The binder covered an arginine-rich surface, made up of a helical stretch and neighbouring loops and strands, on an HTH merR-type domain-containing protein from a Candidatus Melainabacteria bacterium. All structures and outcomes here came from a prediction model and may not reflect real binding.

Target sequence: MTVIWENTVMVVQGHDGFTLDELLTEVGKLVTSLGLLGVQKDNRVSDLPDVRTVRYYTSLGLIDRPQIVGRQGIYGRRHILQLLAIKALQTLSLPLQEIQNKLFGLSDAELEGLTAAISGQRKAAMRDELQTRPVLWREIVVAPGLKLMVEDGWSPESDADSLLNMMRAALHLIIKDQRRPEHDGG

Starting binder, a 64-residue minibinder: GKEEVEKILRILYKIYFDPDLLQQFVEEVGFKGTLKEAKKYFSNILEKVEELFEELEKEEEEEQ

The two are predicted to dock like this:
């Protein structure tokens, strides 16, 4: 179902393109409606991209350069999709270099699908948190400096192999982040 | 040239958007002030470099 993206498609199709300010306005609306704002923070407006953010991302190749029409930068649907995908991946606490790696070569459909998947997962998690009740957590020390938190009474909905694969992926990301800042020269 | 200015902008943006790098910058240059004040100072520098880059882009387009 494409309901999440219906407004994006209609806006882009109904426009010859966006100036930078119009792009930022539309992305801001979509970030809000897709539930991609920062987690439980009073400064939600500060999490929205601004002109400098777009220029930075363009300089890194994270988003396409605008089309120049009469010396004005004109942005389109792909630019919206790129900015939304970047924001969605940022909600997963991925550093910008990892986001660049994940977005490289993706089509418009792949960008849209990525954002929709993350938006869906975040909305589900937020509904669970809003239905708060006292919850006890068990803490399991796995190794020095590493622990696992499990909600009391939790039972798996997935088989053990699926859980282990997700835990392996999470560990891989943690290890990769420790090396990437040095490797990327940052 | 335009290419060199763009490389400078990428470096400045990296520092501007990374609180850890901005903190290192503050400590290395001995900036007297809060981190918020340092970010505003850095933003003023960025604005001047951004204006230079935009001017160089316009000159390049006019020559074509």

The starting design met the target with its first and third helices. Every replacement below was in the binder, and each variant was built on the running best and compared with it.

The first variant put glycine in place of Tyr13, which lay against the target's Arg52, Arg55 and Tyr56, and alanine in place of Glu61, which rested on the target's Ile68. This binder was predicted to bind less avidly than the running best. No reliable pose emerged. Glycine removes the whole ring and tends to destabilise helices, making it the likelier culprit.

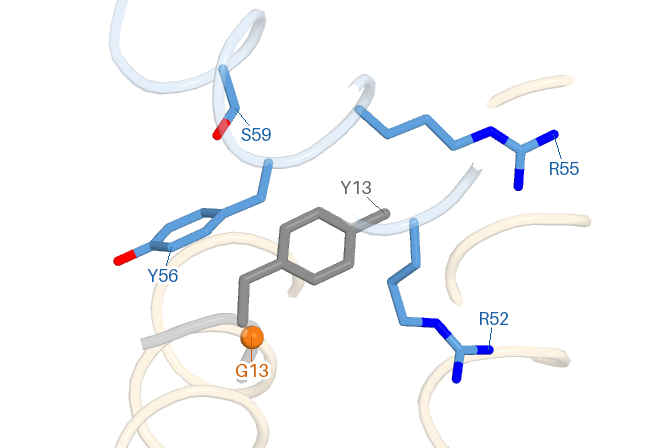
Glycine (orange) in place of Tyr13 (gray), overlaid on the earlier pose, with the target's Arg52, Arg55, Tyr56 and Ser59 in blue. The close-ups each come from a single predicted structure, whose polar contacts are dashed; the text follows the consensus of the predictions, so the two can differ.

Next came tyrosine in place of Glu50, which formed salt bridges with the target's Arg52 and Arg55, and phenylalanine in place of Glu61, beside the target's Ile68. Interaction with the target was expected to be disfavoured. The model could not place this binder with confidence, possibly because a neutral ring could not supply the charge those arginines had paired with.

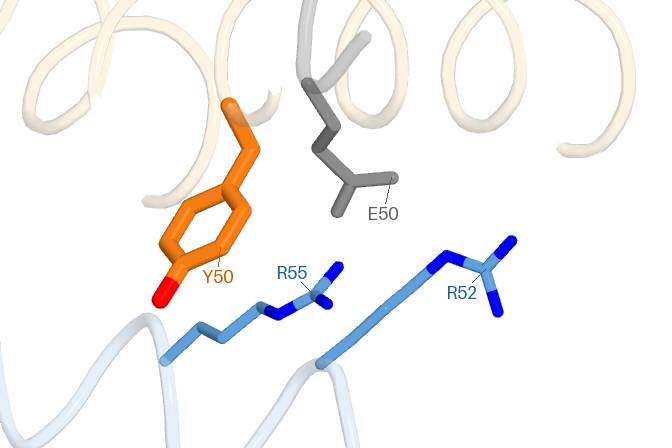
Tyrosine in place of Glu50, with the target's Arg52 and Arg55.

The third variant had alanine in place of Lys39, glutamate in place of Leu52 and phenylalanine in place of Lys58, all in the third helix, where none had held a steady target contact. These replacements greatly enhanced predicted affinity, and all were carried forward. Ala39 now touched the target's Arg44, Phe58 lay against its Ile68 and Arg71, and the binder's Glu52 made no lasting contact. The new packing may have helped, as may shedding positive charge opposite so many arginines, but the contributions could not be separated.

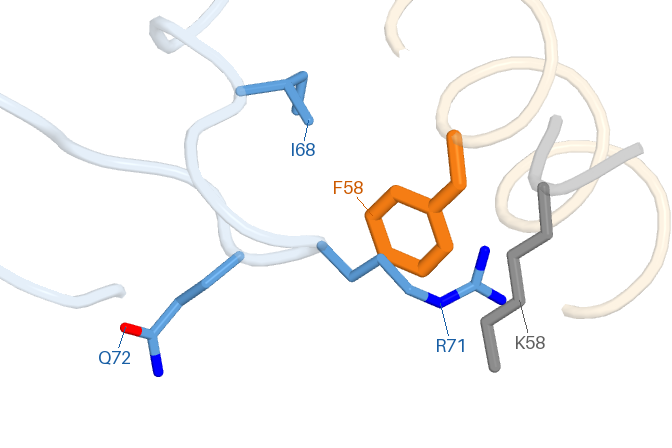
Phenylalanine in place of Lys58, with the target's Ile68, Arg71 and Gln72.

Valine then went in place of Ile11, which had no regular target contact, and serine in place of Glu47, which only grazed the target's Arg52. There was reason to expect binding neither stronger nor weaker, and the running best stood. Ser47 hydrogen-bonded to Arg52 while Val11 stayed out of the interface. The new bond perhaps only offset the loss of a nearby negative charge.

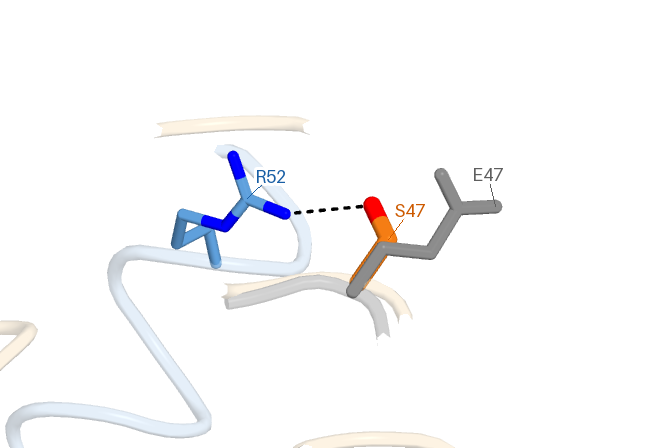
Serine in place of Glu47, with the target's Arg52.

Another variant put proline in place of Glu50, the partner of the target's Arg52 and Arg55, and glutamine in place of Glu55, which by then formed a salt bridge with the target's Arg71. The model suggested it would bind far less avidly than the running best. Its pose was uncertain. Both replacements removed a charge, and proline probably also disrupted the third helix.

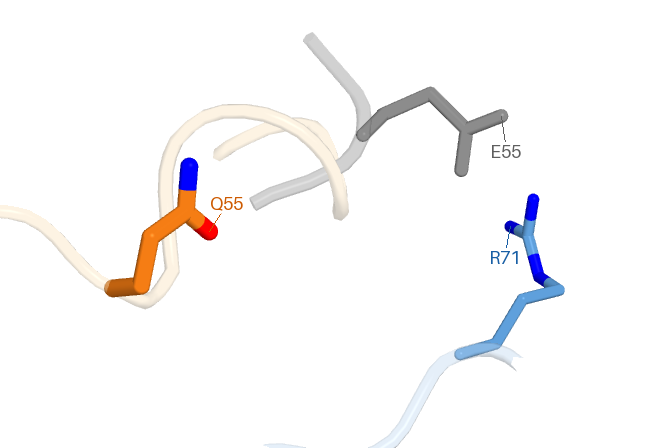
Glutamine in place of Glu55, overlaid on the earlier pose, with the target's Arg71.

The next set was leucine in place of Phe17, arginine in place of Glu47 and aspartate in place of Glu55. On the target, Phe17 had covered Val45, Arg52, Thr53 and Tyr56, Glu47 had brushed Arg52, and Glu55 had paired with Arg71. Interaction was computed to be disfavoured. Leu17 kept only Arg52 and Tyr56, Arg47 still brushed Arg52, and Asp55 lost its partner. Reduced packing, the missing salt bridge and added positive charge could each have contributed.

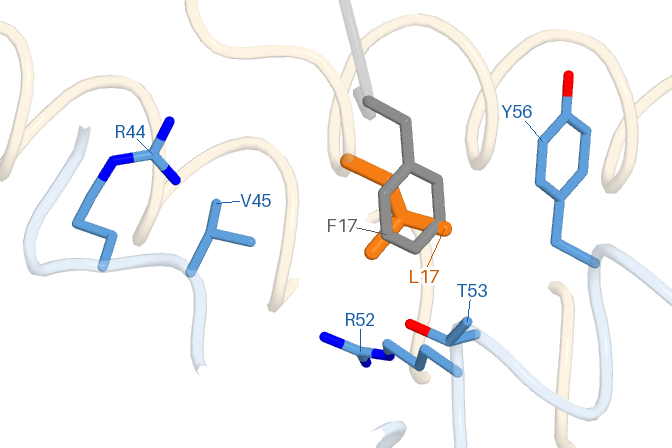
Leucine in place of Phe17, with the target's Arg44, Val45, Arg52, Thr53 and Tyr56.

Valine in place of Ile11 and serine in place of Glu47 returned, now with glutamate in place of Lys40 and alanine in place of Glu61. Ile11 and Lys40 had no steady partners, while Glu47 grazed the target's Arg52 and Glu61 rested on its Ile68. The combination enhanced predicted affinity and became the running best. Ser47 again bonded to Arg52, Ala61 still met Ile68, and Val11 and Glu40 remained outside the interface. Since the returning pair had been neutral, the gain probably involved Glu40 complementing the positive surface from a distance, or Ala61 better suiting a nonpolar neighbour.

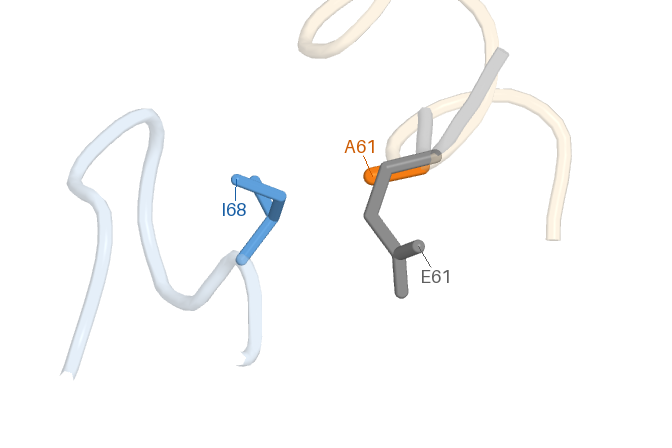
Alanine in place of Glu61, with the target's Ile68.

Alanine was then tried in place of Glu50, still paired with the target's Arg52 and Arg55, along with leucine in place of Ala61, next to the target's Ile68. There was reason to expect much weaker binding. No dependable pose was found. Alanine adds no bulk and suits helices, which pointed to the missing carboxylate, although crowding by Leu61 remained possible.

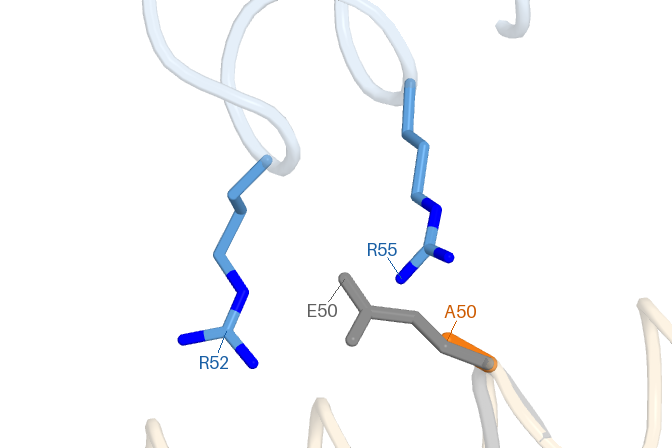
Alanine in place of Glu50, overlaid on the earlier pose, with the target's Arg52 and Arg55.

A broader variant had tyrosine in place of Ser47, aspartate in place of Glu50, glutamine in place of Glu55 and threonine in place of Phe58. On the target, Ser47 had bonded to Arg52, Glu50 to Arg52 and Arg55, and Glu55 to Arg71, while Phe58 lay against Ile68, Arg71 and Gln72. This binder was expected to bind much less avidly. The model settled on no clear arrangement. Aspartate kept the charge with a shorter reach, but too much changed to blame that alone.

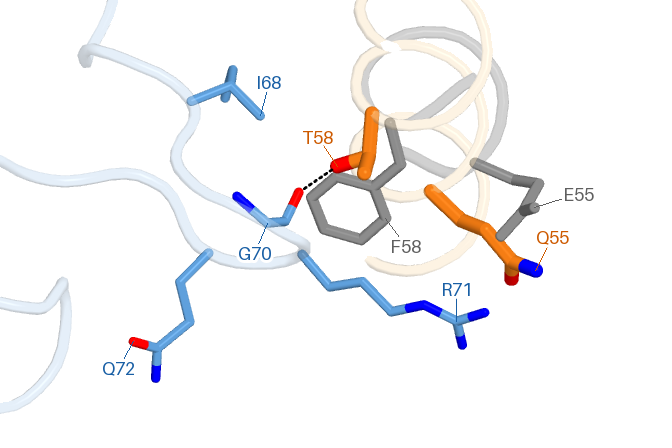
Threonine in place of Phe58 and glutamine in place of Glu55, with the target's Ile68, Gly70, Arg71 and Gln72.

Then came glutamate in place of Arg10, isoleucine in place of Phe17, glutamine in place of Glu50 and leucine in place of Glu54. Arg10 had hydrogen-bonded to the backbone of the target's Ser59, and Phe17 had covered its Arg52, Thr53 and Tyr56. Both glutamates had paired with the target's Arg55, and Glu50 with Arg52 too. Interaction was predicted to be strongly disfavoured. The pose was again unreliable, plausibly because Arg55 lost its acidic partners just as the first helix lost a hydrogen-bond donor and a ring.

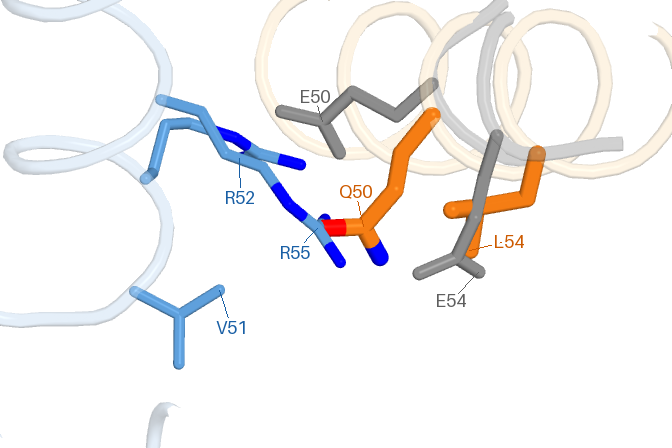
Glutamine in place of Glu50 and leucine in place of Glu54, overlaid on the earlier pose, with the target's Val51, Arg52 and Arg55.

The following variant put glutamine in place of Ser47, hydrogen-bonded to the target's Arg52, and tyrosine in place of Glu62, salt-bridged to its Arg71. The pair sharply reduced modelled affinity. Gln47 only skimmed Arg52, and Tyr62 found no steady partner. As position 47 had earlier traded glutamate for serine with little effect, the lost salt bridge seemed the larger cost.

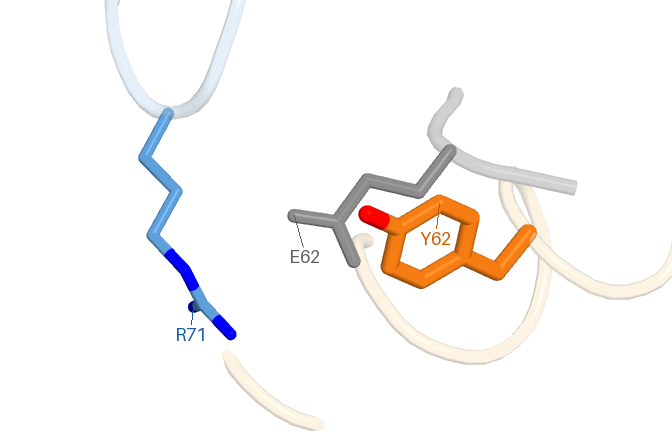
Tyrosine in place of Glu62, with the target's Arg71.

Glutamate in place of Arg10 was next combined with valine in place of Leu46 and glutamate in place of Ser47. Arg10 had held the backbone of the target's Ser59, Leu46 had leaned on its Arg52, and Ser47 had bonded to that same arginine. There was reason to expect far weaker binding. Glu10 touched the target's Leu60 instead, Val46 still met Arg52, and Glu47 hardly did. Elsewhere, the binder's Lys14 gained contact with the target's Tyr56, and Glu50 lost its salt bridge to Arg55. Glutamate cannot donate a hydrogen bond as arginine does, so the interface may have slipped.

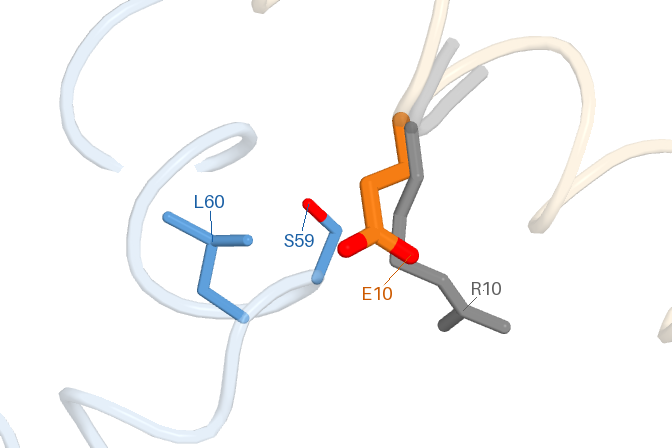
Glutamate in place of Arg10, with the target's Ser59 and Leu60.

Another set comprised lysine in place of Tyr13, phenylalanine in place of Lys14, asparagine in place of Pro19 and alanine in place of Ser47. On the target, Tyr13 had lain against Arg52, Arg55 and Tyr56, Lys14 had skimmed Tyr56, Pro19 had skimmed Asp42 and Arg44, and Ser47 had bonded to Arg52. This binder was computed to bind far less avidly. It could not be placed reliably. Trading a flat ring for a positive charge among arginines was a plausible cause.

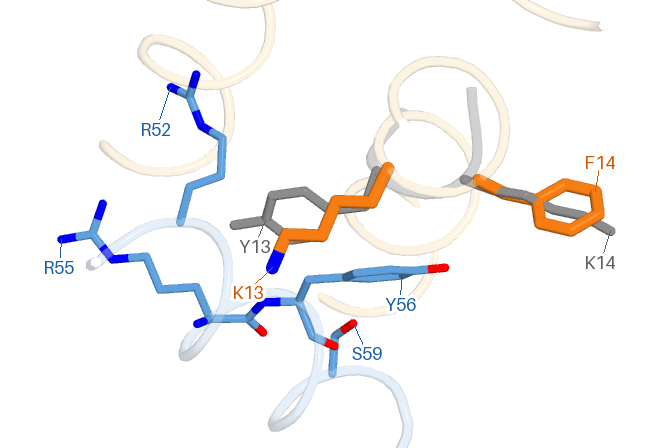
Lysine in place of Tyr13 and phenylalanine in place of Lys14, overlaid on the earlier pose, with the target's Arg52, Arg55, Tyr56 and Ser59.

Leucine then went in place of both Phe42 and Val49, third-helix residues without steady target contacts. Interaction was expected to be favoured, and both replacements were kept. Neither leucine engaged the target, so the contacts did not explain the gain. Better packing within the binder or a steadier helix was possible.

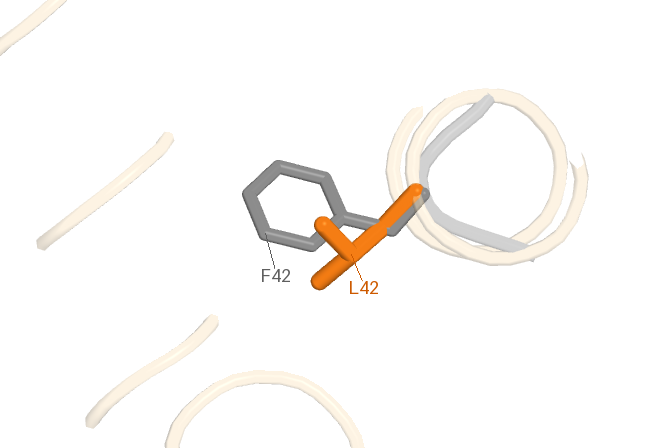
Leucine in place of Phe42, with no target residue near enough to be drawn.

The next variant had tryptophan in place of Glu6, glutamate in place of Tyr16 and aspartate in place of Glu55. Glu6 had touched the target's Ser59 and paired with its Arg65, Tyr16 had rested on its Arg52, and Glu55 had paired with its Arg71. Together they greatly reduced predicted affinity. Trp6 lay against the target's Thr58 and Ser59, and salt bridges joined Glu16 to Arg52, Asp55 to Arg71 and the binder's Glu57 to Arg65. The new pairings apparently could not make up for losing the Tyr16 ring or the Glu6 charge.

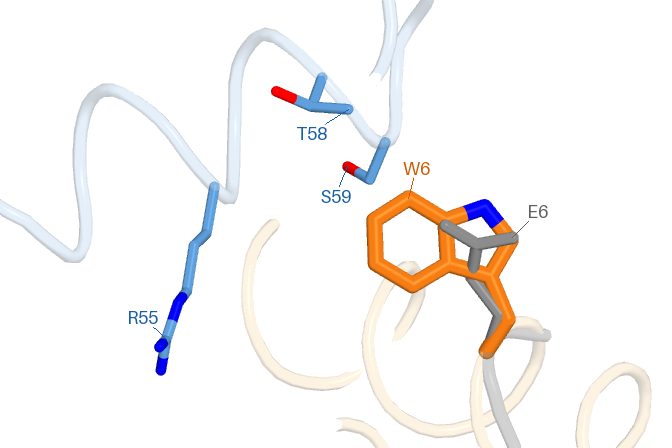
Tryptophan in place of Glu6, with the old binder overlaid on the new pose and the target's Arg55, Thr58 and Ser59.

Valine in place of Lys14, which lightly touched the target's Tyr56, was tried with histidine in place of Glu50, the partner of its Arg52 and Arg55. There was reason to expect much weaker binding. Val14 grazed the target's Tyr56 and Leu60, while His50 packed and hydrogen-bonded with Arg55 but formed no salt bridge. The binder's Glu6 came off Ser59, Tyr13 came off Arg52, Ser43 lost its backbone hydrogen bond with Arg52, and Lys2 approached the like-charged Arg65. Such scattered changes suggested that Glu50 had helped position the whole interface.

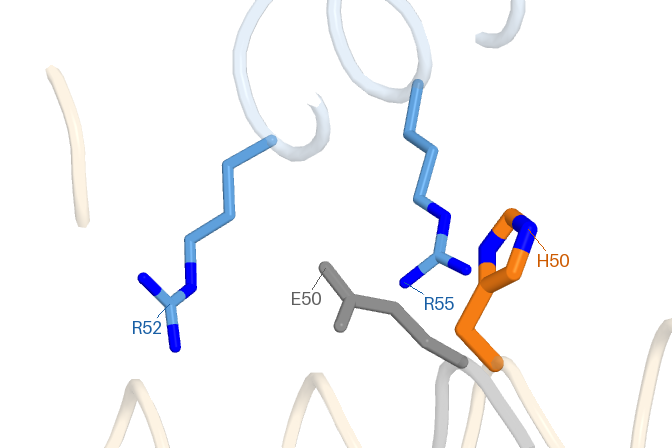
Histidine in place of Glu50, with the target's Arg52 and Arg55.

Serine in place of Glu6 came with leucine in place of Tyr13 and tryptophan in place of Glu57. On the target, Glu6 had engaged Ser59 and Arg65, Tyr13 had covered Arg52, Arg55 and Tyr56, and Glu57 had just reached Arg65. This binder was predicted to bind far less avidly. No trustworthy pose resulted. Leucine probably lacked the flat face that suits arginine and tyrosine neighbours, and the acids near Arg65 were gone too.

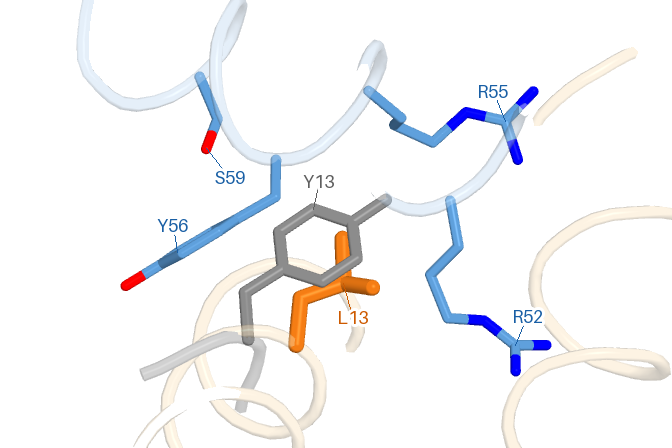
Leucine in place of Tyr13, with the target's Arg52, Arg55, Tyr56 and Ser59.

The overall best was therefore the variant that introduced Leu42 and Leu49, which also carried Val11, Ala39, Glu40, Ser47, Glu52, Phe58 and Ala61. It was predicted to bind far better than the starting design, with a confidently modelled interface.

Final binder: GKEEVEKILRVLYKIYFDPDLLQQFVEEVGFKGTLKEAAEYLSNILSKLEEEFEELEFEEAEEQ

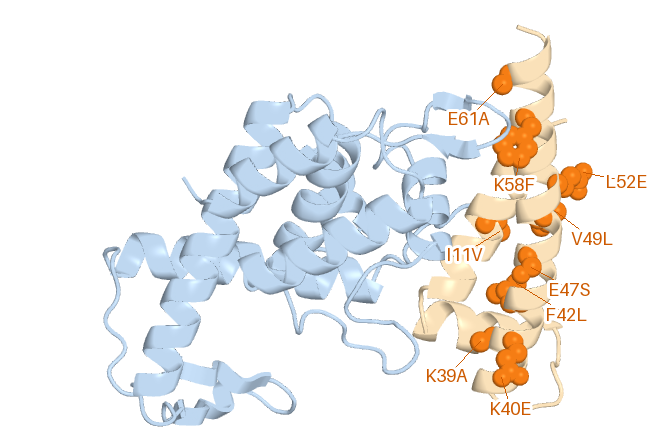
The final complex, with the target in pale blue, the binder in pale orange and side chains that differ from the start as orange spheres.

Overall, the predictions favoured a binder that met the target's arginines with both acids and rings. Around the target's Arg52, Arg55 and Tyr56, that meant glutamates at binder positions 50 and 54, aromatics at 13, 16 and 17, leucine at 46, and small hydrogen-bonding serines at 43 and 47. At the target's Ser59 and Arg65, they favoured a hydrogen-bond donor, Arg10, and an acid, Glu6. At its Ile68 and Arg71, they favoured Phe58 and a small Ala61 for packing, with Glu55 and Glu62 for charge.

The changes to avoid were above all replacements of Glu50 or Tyr13, since every variant containing one fared worse in the model. Removing acids from Arg65 or Arg71, adding positive charge near Arg52 and putting glycine or proline in the contact helices also looked unfavourable. Because replacements always came in groups, these preferences remained inferences, and the predicted gains all came from variants that preserved the original salt bridges and interface rings.